# Editing a nanobody against triphosphate tunnel metalloenzyme

A loop phenylalanine, surrounded by side chains from the starting nanobody, distinguished this site on triphosphate tunnel metalloenzyme. Nearby strands offered a mixture of nonpolar and charged residues.

Target sequence: MGKEIERRFKLDGIPEGVDTVRFKLINQQFIVTGFEEVRVRKTVSGAIIKYNLTIKRGKGLERKETEVPITEQTYNRLVELSQHEPLEKVRYEVELENGKIAEIDRFFHDTSLVVVEVEFKTVEEAEQFKPPIWFGEEITRKSQYNSVDLWKSINGQGDQNNDIN

Starting nanobody: QVQLVESGGGLVQAGGSLRLSCAASGSISRIYLMGWYRQAPGKQRDFLAVINEGGRTIYADSVKGRFTISRDNAKNTAYLQMNSLKVEDTAVYYCAAFIDDPGANDYWGQGTQVTVSS

Predicted starting complex, target first:
């Protein structure tokens, strides 16, 4: 199990100059949402389609993560278990002045929300990062903006079965 | 192989409306996403709107509330209804489609000119 160290911010929209022609179409479904988060993801990028299973633990800046490739058949079978609407988004990539890649996400189910994420190798590097002025409110530690909680807000907010066994 | 053909462009007065169509043809298995972009002279191509298979949409802030994207999955066709047009909407408008086609990238149409006069 590896580590994911990531800071996240809101944006008011896609900054000017960002290449919006090149993007990834990402479809996510959650299988387990309790103590550990189990997610399957389909990513369409040009001619390449990838399917991954990810297990995450923890909150905030640093999370424990295991990610493995899976087949399309495995992805489809796991999605069938959920019977819920997936979290679907468009992801853009922007190179920052410091050379790091920022990932900017727009969501089909909440068009008012734009999120930027930057990944780091160490907690120290993350803490020393100075966000560009066009980054908005930092949401790294605000759980309502985690992918699993966005997915829950779409699928389970009016439903009393929020715990998936 | 897939081709996208835009239609419906032309000259319109400010405040007016125009509807663009984009028909995809060829060996089409599945279109994940259809979208509209535009390019004014000397500028980069800008995103306007996309629509997924389920009919959910994302719009650029500059056109939100004025433009509506829709799609007819049976006809493999996307539409862009453009209302309350402004002179700054003058551009070549491009259709794009993201298709389930091994070895192929996204597909683009040839573009259709929209000119908004004051």
């Amino acid at each position: 199990m590896g580590k994911e160290i990531e800071r996240r911010f809101k944006l008011d929209g896609i900054p000017e100059g960002v290449d919006t022609v090149r993007f990834k179409l990402i479809n996510q479904q959650f299988i387990v949402t309790g103590f550990e988060e189990v997610r399957v993801r389909k990513t369409v990028s040009g001619a390449i389609i990838k399917y991954n299973l990810t297990i995450k633990r923890g909150k905030g800046l640093e999370r424990k993560e295991t990610e493995v490739p899976i087949t399309e058949q495995t992805y489809n079978r796991l999605v069938e278990l959920s019977q819920h609407e997936p979290l679907e988004k468009v992801r853009y990539e922007v190179e920052l002045e410091n050379g790091k890649i920022a990932e900017i996400d727009r969501f089909f189910h909440d068009t008012s929300l734009v999120v930027v994420e930057v990944e780091f190798k160490t907690v120290e590097e993350a803490e020393q990062f100075k966000p560009p002025i066009w980054f908005g409110e930092e949401i790294t530690r605000k759980s309502q903006y985690n992918s699993v909680d966005l997915w829950k807000s779409i699928n389970g907010q009016g439903d009393q079965n929020n715990d998936i066994n | 192989q897939v081709q996208l053909v835009e239609s419906g462009g032309g000259l319109v007065q400010a405040g007016g409306s125009l509807r663009l169509s984009c028909a995809a043809s060829g060996s089409i298995s599945r279109i994940y996403l259809m979208g509209w972009y535009r390019q004014a002279p000397g500028k980069q191509r800008d995103f306007l709107a996309v629509i997924n298979e389920g009919g959910r949409t994302i719009y650029a802030d500059s056109v939100k509330g004025r433009f509506t994207i829709s799609r007819d999955n049976a006809k493999n066709t996307a539409y862009l209804q453009m209302n309350s047009l402004k002179v700054e909407d003058t551009a070549v408008y491009y259709c794009a489609a993201f298709i389930d086609d091994p070895g192929a990238n996204d597909y683009w149409g040839q573009g259709t000119q929209v000119t908004v006069s004051s």

That phenylalanine was target F108; numbering is sequential along each chain and follows no antibody scheme. All structures and outcomes here were computed, and none was checked by experiment. Each mutant was made from, and compared with, the working design, meaning the best sequence up to that point.

1. Y32E and L33A changed CDR1, where Y32 hydrogen-bonded to target K42 and lay against V44 and I49, while L33 rested on target F23, L25 and F108. The mutant came out behind in the prediction. E32 formed a salt bridge with target K42, but A33 only grazed target L25. Lost nonpolar contact probably outweighed the new charge pair.

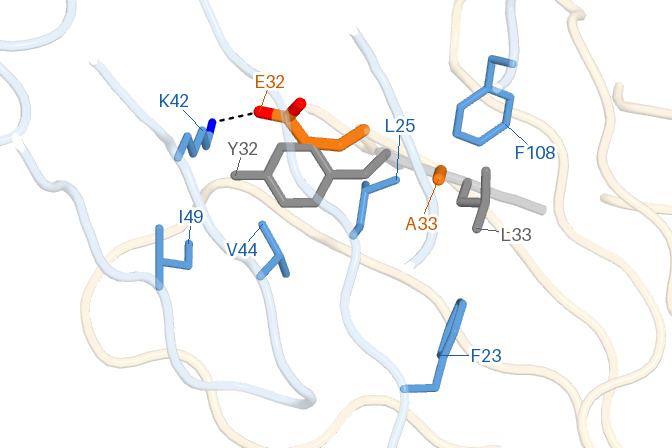
Y32E and L33A near target F23, L25, K42 and F108, with old side chains gray, new ones orange and target residues blue. In every panel, a dashed line is a polar contact in that particular model; the discussion ignores those that don't recur across predictions.

2. The same edits were joined by P102F, at a CDR3 proline with no lasting target contact. The modelled interface deteriorated. F102 found no steady partner either, and so apparently could not compensate for the lost CDR1 packing.

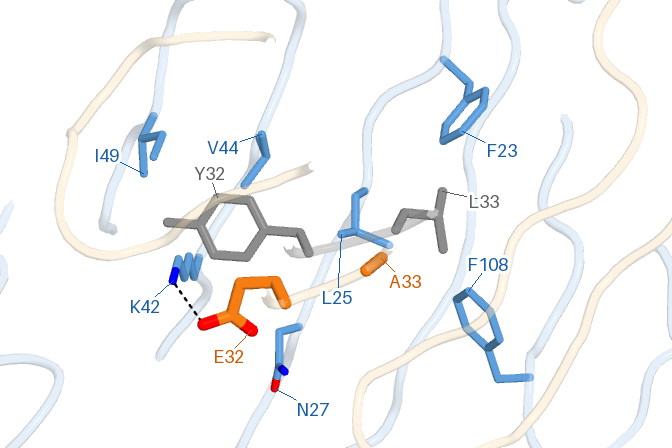
Y32E and L33A beside target F23, L25, N27, K42 and F108.

3. R56K replaced a CDR2 arginine that paired with target E85 and leaned on F108. This edit was expected to reduce affinity. Lysine kept both interactions, leaving the result unexplained by the contacts.

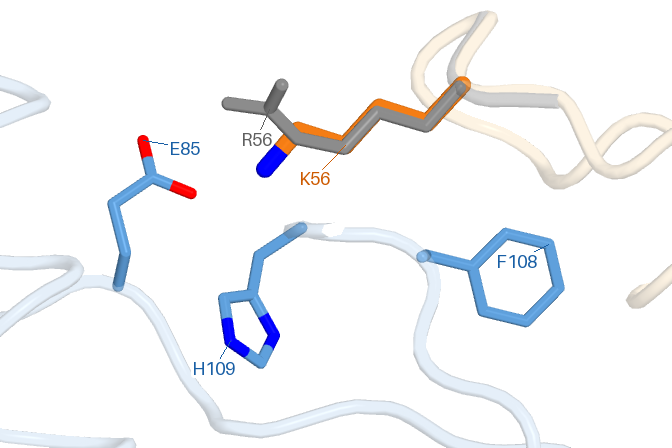
R56K with target E85, F108 and H109.

4. Y32D and Y59H altered the tyrosine at target K42 and a CDR2 tyrosine whose backbone hydrogen-bonded to target R106. The mutant fell far behind in the prediction. It could not be placed reliably on the target, and neither edit could be singled out.

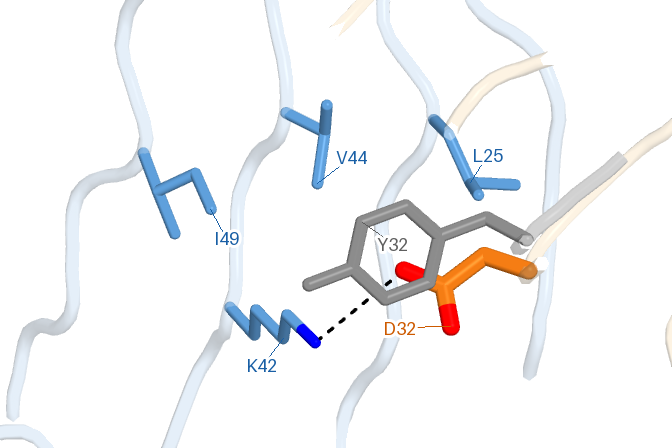
Y32D amid target L25, K42, V44 and I49.

5. T57F replaced a CDR2 threonine that skimmed target F108 and T111, and D106S a CDR3 aspartate without a steady partner. Predicted affinity declined. F57 remained peripheral despite its larger ring and S106 gained nothing, so the contacts offered no clear cause.

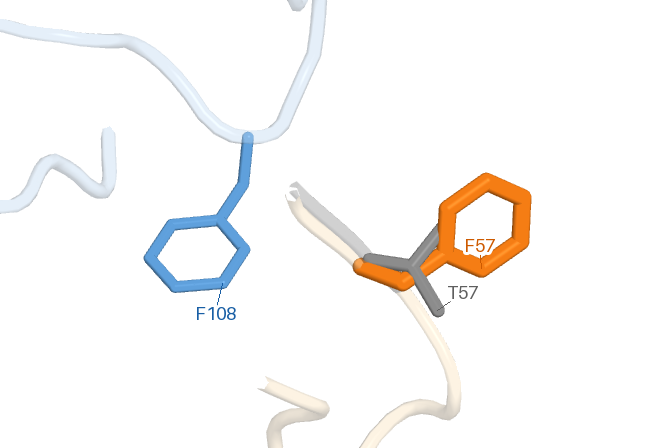
T57F next to target F108.

6. L33I exchanged the leucine lying on target F23, L25 and F108 for its isomer. The result was a poorer modelled interface. I33 retained target L25 and F108 but lost F23, suggesting that branching nearer the backbone fitted this hydrophobic patch less well.

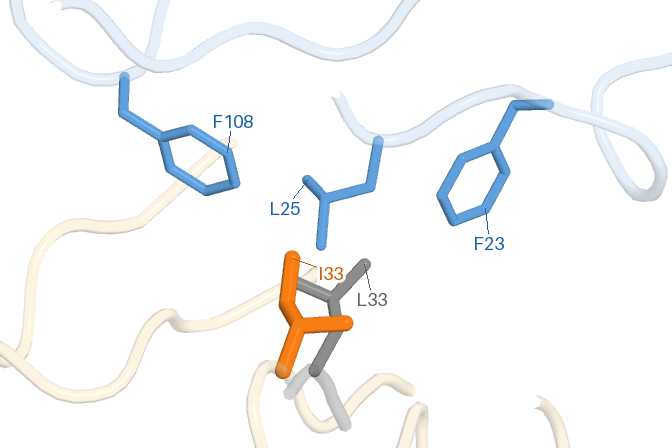
L33I facing target F23, L25 and F108.

7. Y32M, I58W and A104I came together. Y32 had bonded to target K42, I58 had nestled against target R106, F107 and F108, and A104 had brushed target A47. A large reduction in affinity was expected. No dependable arrangement emerged; tryptophan may have been too bulky, although its effect was not isolated.

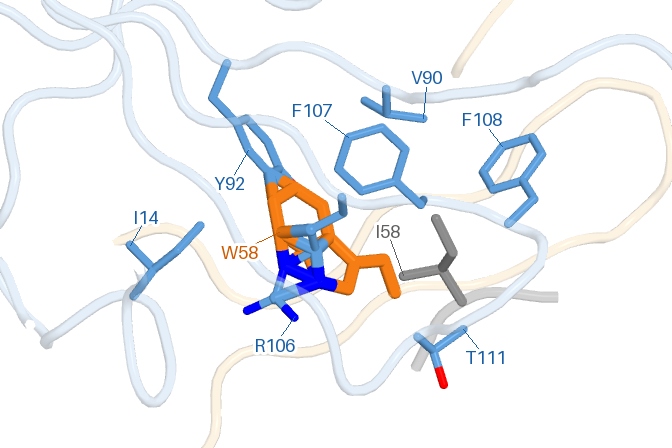
I58W among target V90, Y92, R106, F107 and F108.

8. N52D put a charge on the CDR2 asparagine that hydrogen-bonded to target E88 and touched F108. The modelled interface deteriorated sharply, and its geometry became uncertain. Aspartate lacks the amide's hydrogen-bond donor, so a favorable bond had probably given way to repulsion from target E88.

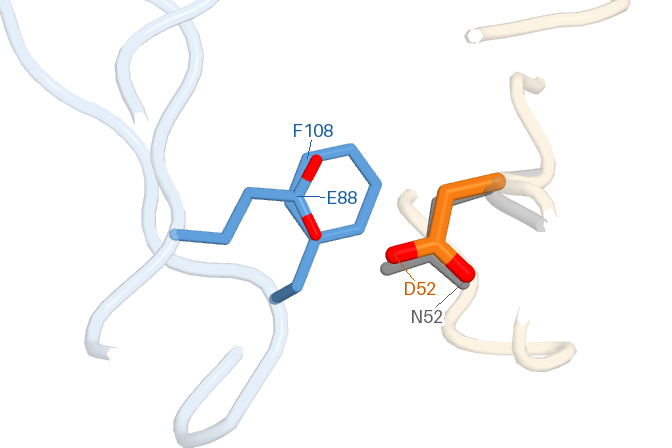
N52D, overlaid on the earlier design's pose, near target E88 and F108.

9. Y32A removed the ring lying on target K42, V44 and I49, while L33I reshaped the contact with target F23, L25 and F108. This pair finished behind in the prediction. Its placement was unreliable, so weakened CDR1 packing remained only a plausible cause.

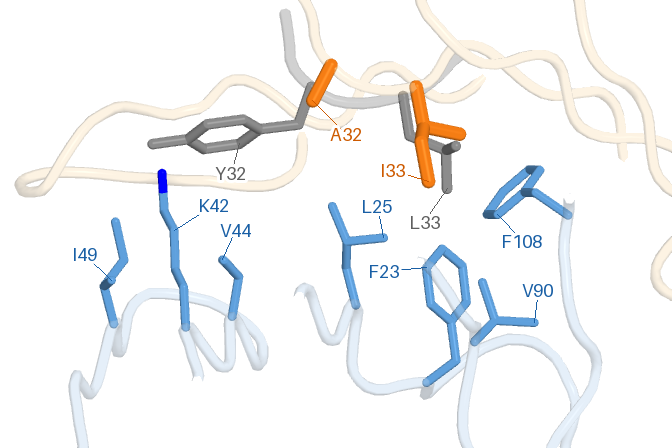
Y32A and L33I with target F23, L25, K42, V44, I49 and F108.

10. Y59F removed the hydroxyl from the tyrosine whose backbone bonded to target R106. Expected affinity was essentially unchanged, and the edit was not kept. The backbone bond survived, suggesting that the hydroxyl contributed little.

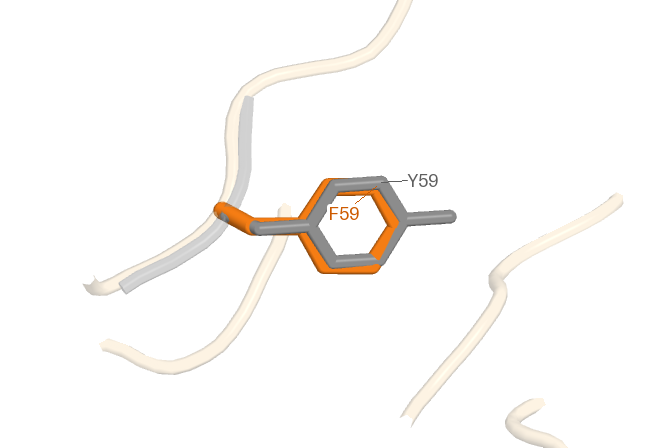
Y59F, with no target residue near enough to draw.

11. I58P replaced the CDR2 isoleucine set against target R106, F107 and F108. The prediction put it far behind the working design, which was still the starting sequence. No trustworthy placement was found. Proline may have both reduced packing and distorted the backbone.

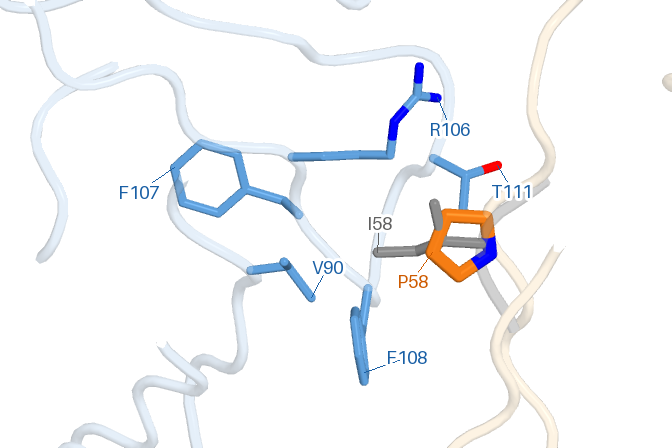
I58P near target V90, R106, F107 and F108.

12. Y32E, at the tyrosine bonded to target K42, was combined with E53R and G54R, at CDR2 positions lacking steady contacts. The modelled interface improved, and this mutant became the working design. E32 touched target L25 and formed a salt bridge with K42, despite lying near the like-charged target E88. Binder D100 also paired with that lysine. R54 reached target E85 and P86, binder R56 gained packing against E85, and R53 had no stable partner. A more positive CDR2 plausibly suited this acidic region, but no edit could be credited alone.

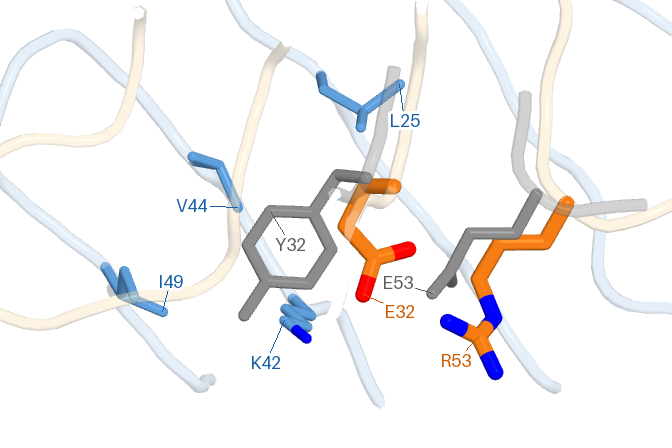
Y32E and E53R, shown with target L25, K42, V44 and I49.

13. L33G, A104G and N105S shortened three side chains. L33 had covered target F23, L25 and F108, A104 had grazed target A47, and N105 had touched target V44 and G46, bonding to the latter's backbone. The combination was expected to reduce affinity. Only glancing contacts remained at these positions, and binder Y37 lost its bond to target T20. Given the sensitivity seen with L33I, removing the leucine was a likely contributor.

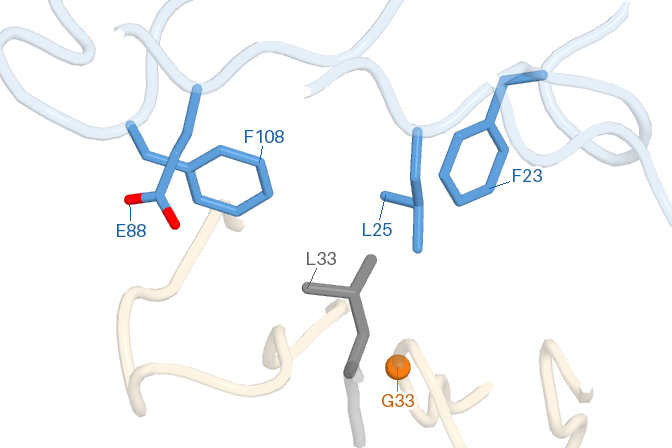
L33G beside target F23, L25, E88 and F108.

14. R54F and Y59D changed the arginine against target E85 and P86 and the tyrosine whose backbone bonded to target R106. Predicted affinity dropped steeply. F54 kept only target P86, D59 scarcely reached target R106, and binder Y37 lost its bond to target T20. Removing a positive charge beside target E85 may have been costly.

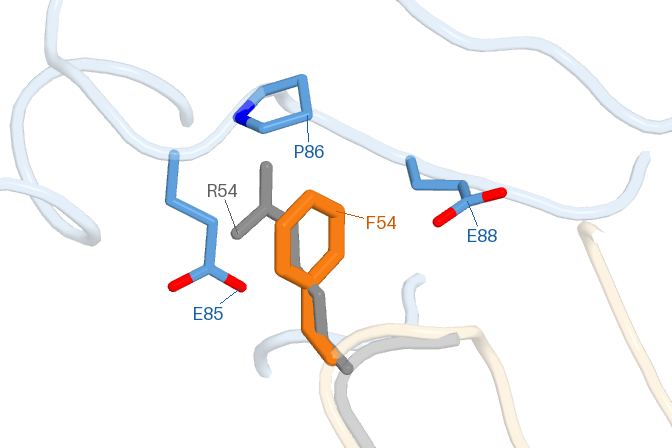
R54F with target E85, P86 and E88.

15. Y59D, at the backbone contact with target R106, was next paired with N105G, at the asparagine touching target V44 and G46. This mutant came out ahead in the prediction, and both edits were carried forward. D59 kept the backbone bond. G105 made little contact, but binder G103 gained a backbone-to-backbone hydrogen bond with target A47, and binder I58 reached target V90. Glycine may have let CDR3 settle differently. The tolerance of D59 here also pointed toward R54F as the previous mutant's liability.

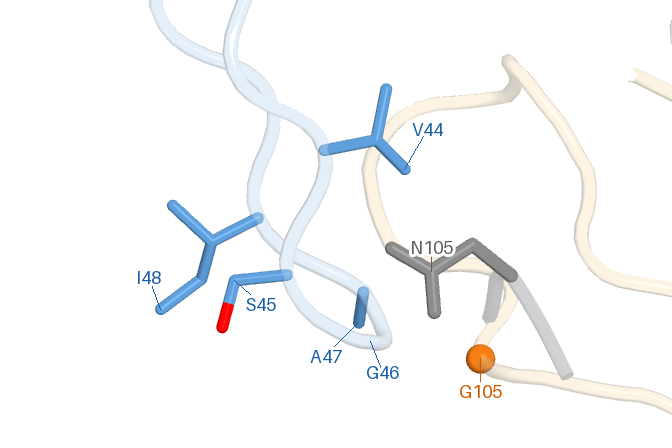
N105G alongside target V44, S45, G46, A47 and I48.

16. L33D placed a carboxylate where leucine met target F23, L25 and F108. The modelled interface deteriorated greatly, leaving no reliable picture of the complex. Burying a charge against these nonpolar side chains was probably unfavorable.

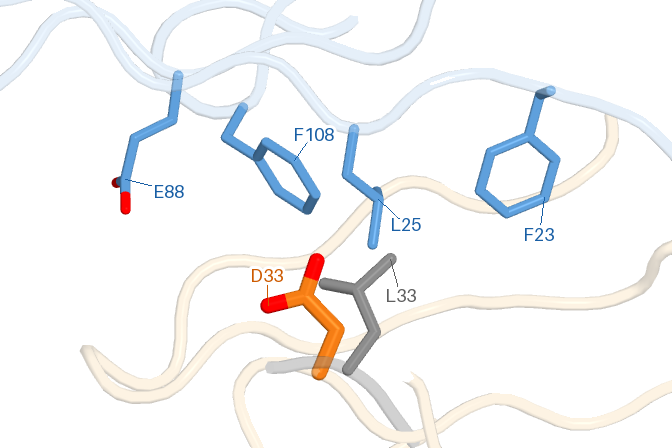
L33D near target F23, L25, E88 and F108.

17. I99T replaced a CDR3 isoleucine in faint contact with target V44. The edit was expected to enhance affinity and was retained. T99 only brushed target V44, G46 and I49, so direct contacts did not account for the gain.

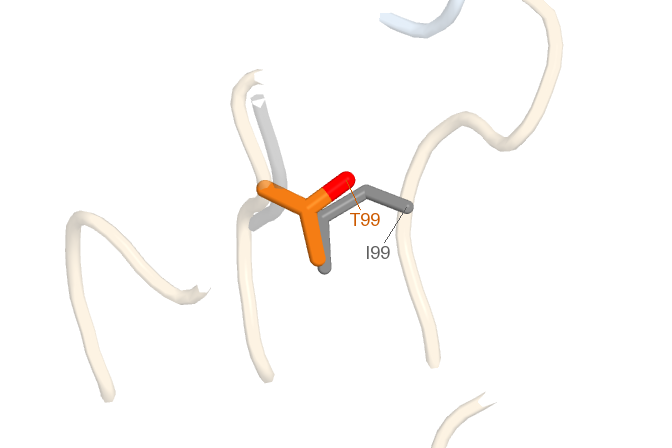
I99T, with no target residue within drawing range.

The last mutant was the best overall. Carrying Y32E, E53R, G54R, Y59D, I99T and N105G, it stood far ahead of the starting nanobody in the prediction, with a confidently modelled interface.

Final nanobody: QVQLVESGGGLVQAGGSLRLSCAASGSISRIELMGWYRQAPGKQRDFLAVINRRGRTIDADSVKGRFTISRDNAKNTAYLQMNSLKVEDTAVYYCAAFTDDPGAGDYWGQGTQVTVSS

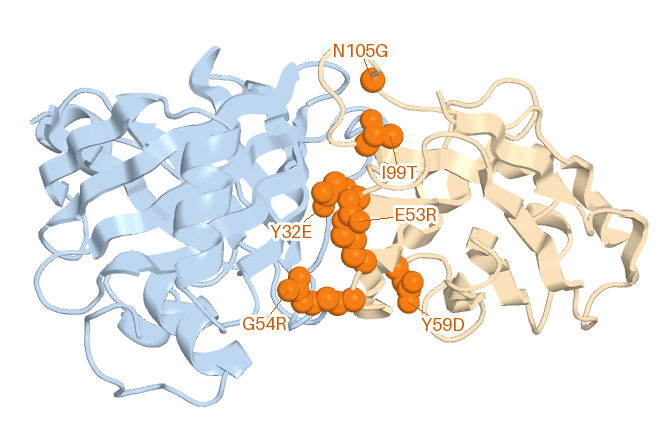
The final complex, with the target pale blue, the binder pale orange and side chains differing from the start as orange spheres.

The predictions favored a binder that preserved the packing around target F108: leucine at binder position 33, also covering target F23 and L25, and isoleucine at 58, against target V90 and R106 to F108. Beside these, they preferred asparagine at 52 to bond with target E88, and arginine over lysine at 56 to pair with target E85. Binder framework residues Y37, R45, F47 and W108 covered target T20 and V21 but were never varied.

Around this core, the favored design had complementary charges, with binder E32 and D100 at target K42 and binder R54 beside target E85, although the edits at 32 and 54 helped only as part of a group. Binder position 59 bonded through its backbone and could accommodate different side chains, while CDR3 fared best with threonine at 99 and, in company with Y59D, glycine at 105. The predictions argued against shrinking, rebranching or charging binder L33, placing an acid at 52 or proline at 58, and, less certainly, introducing aromatic bulk at 54 or 58.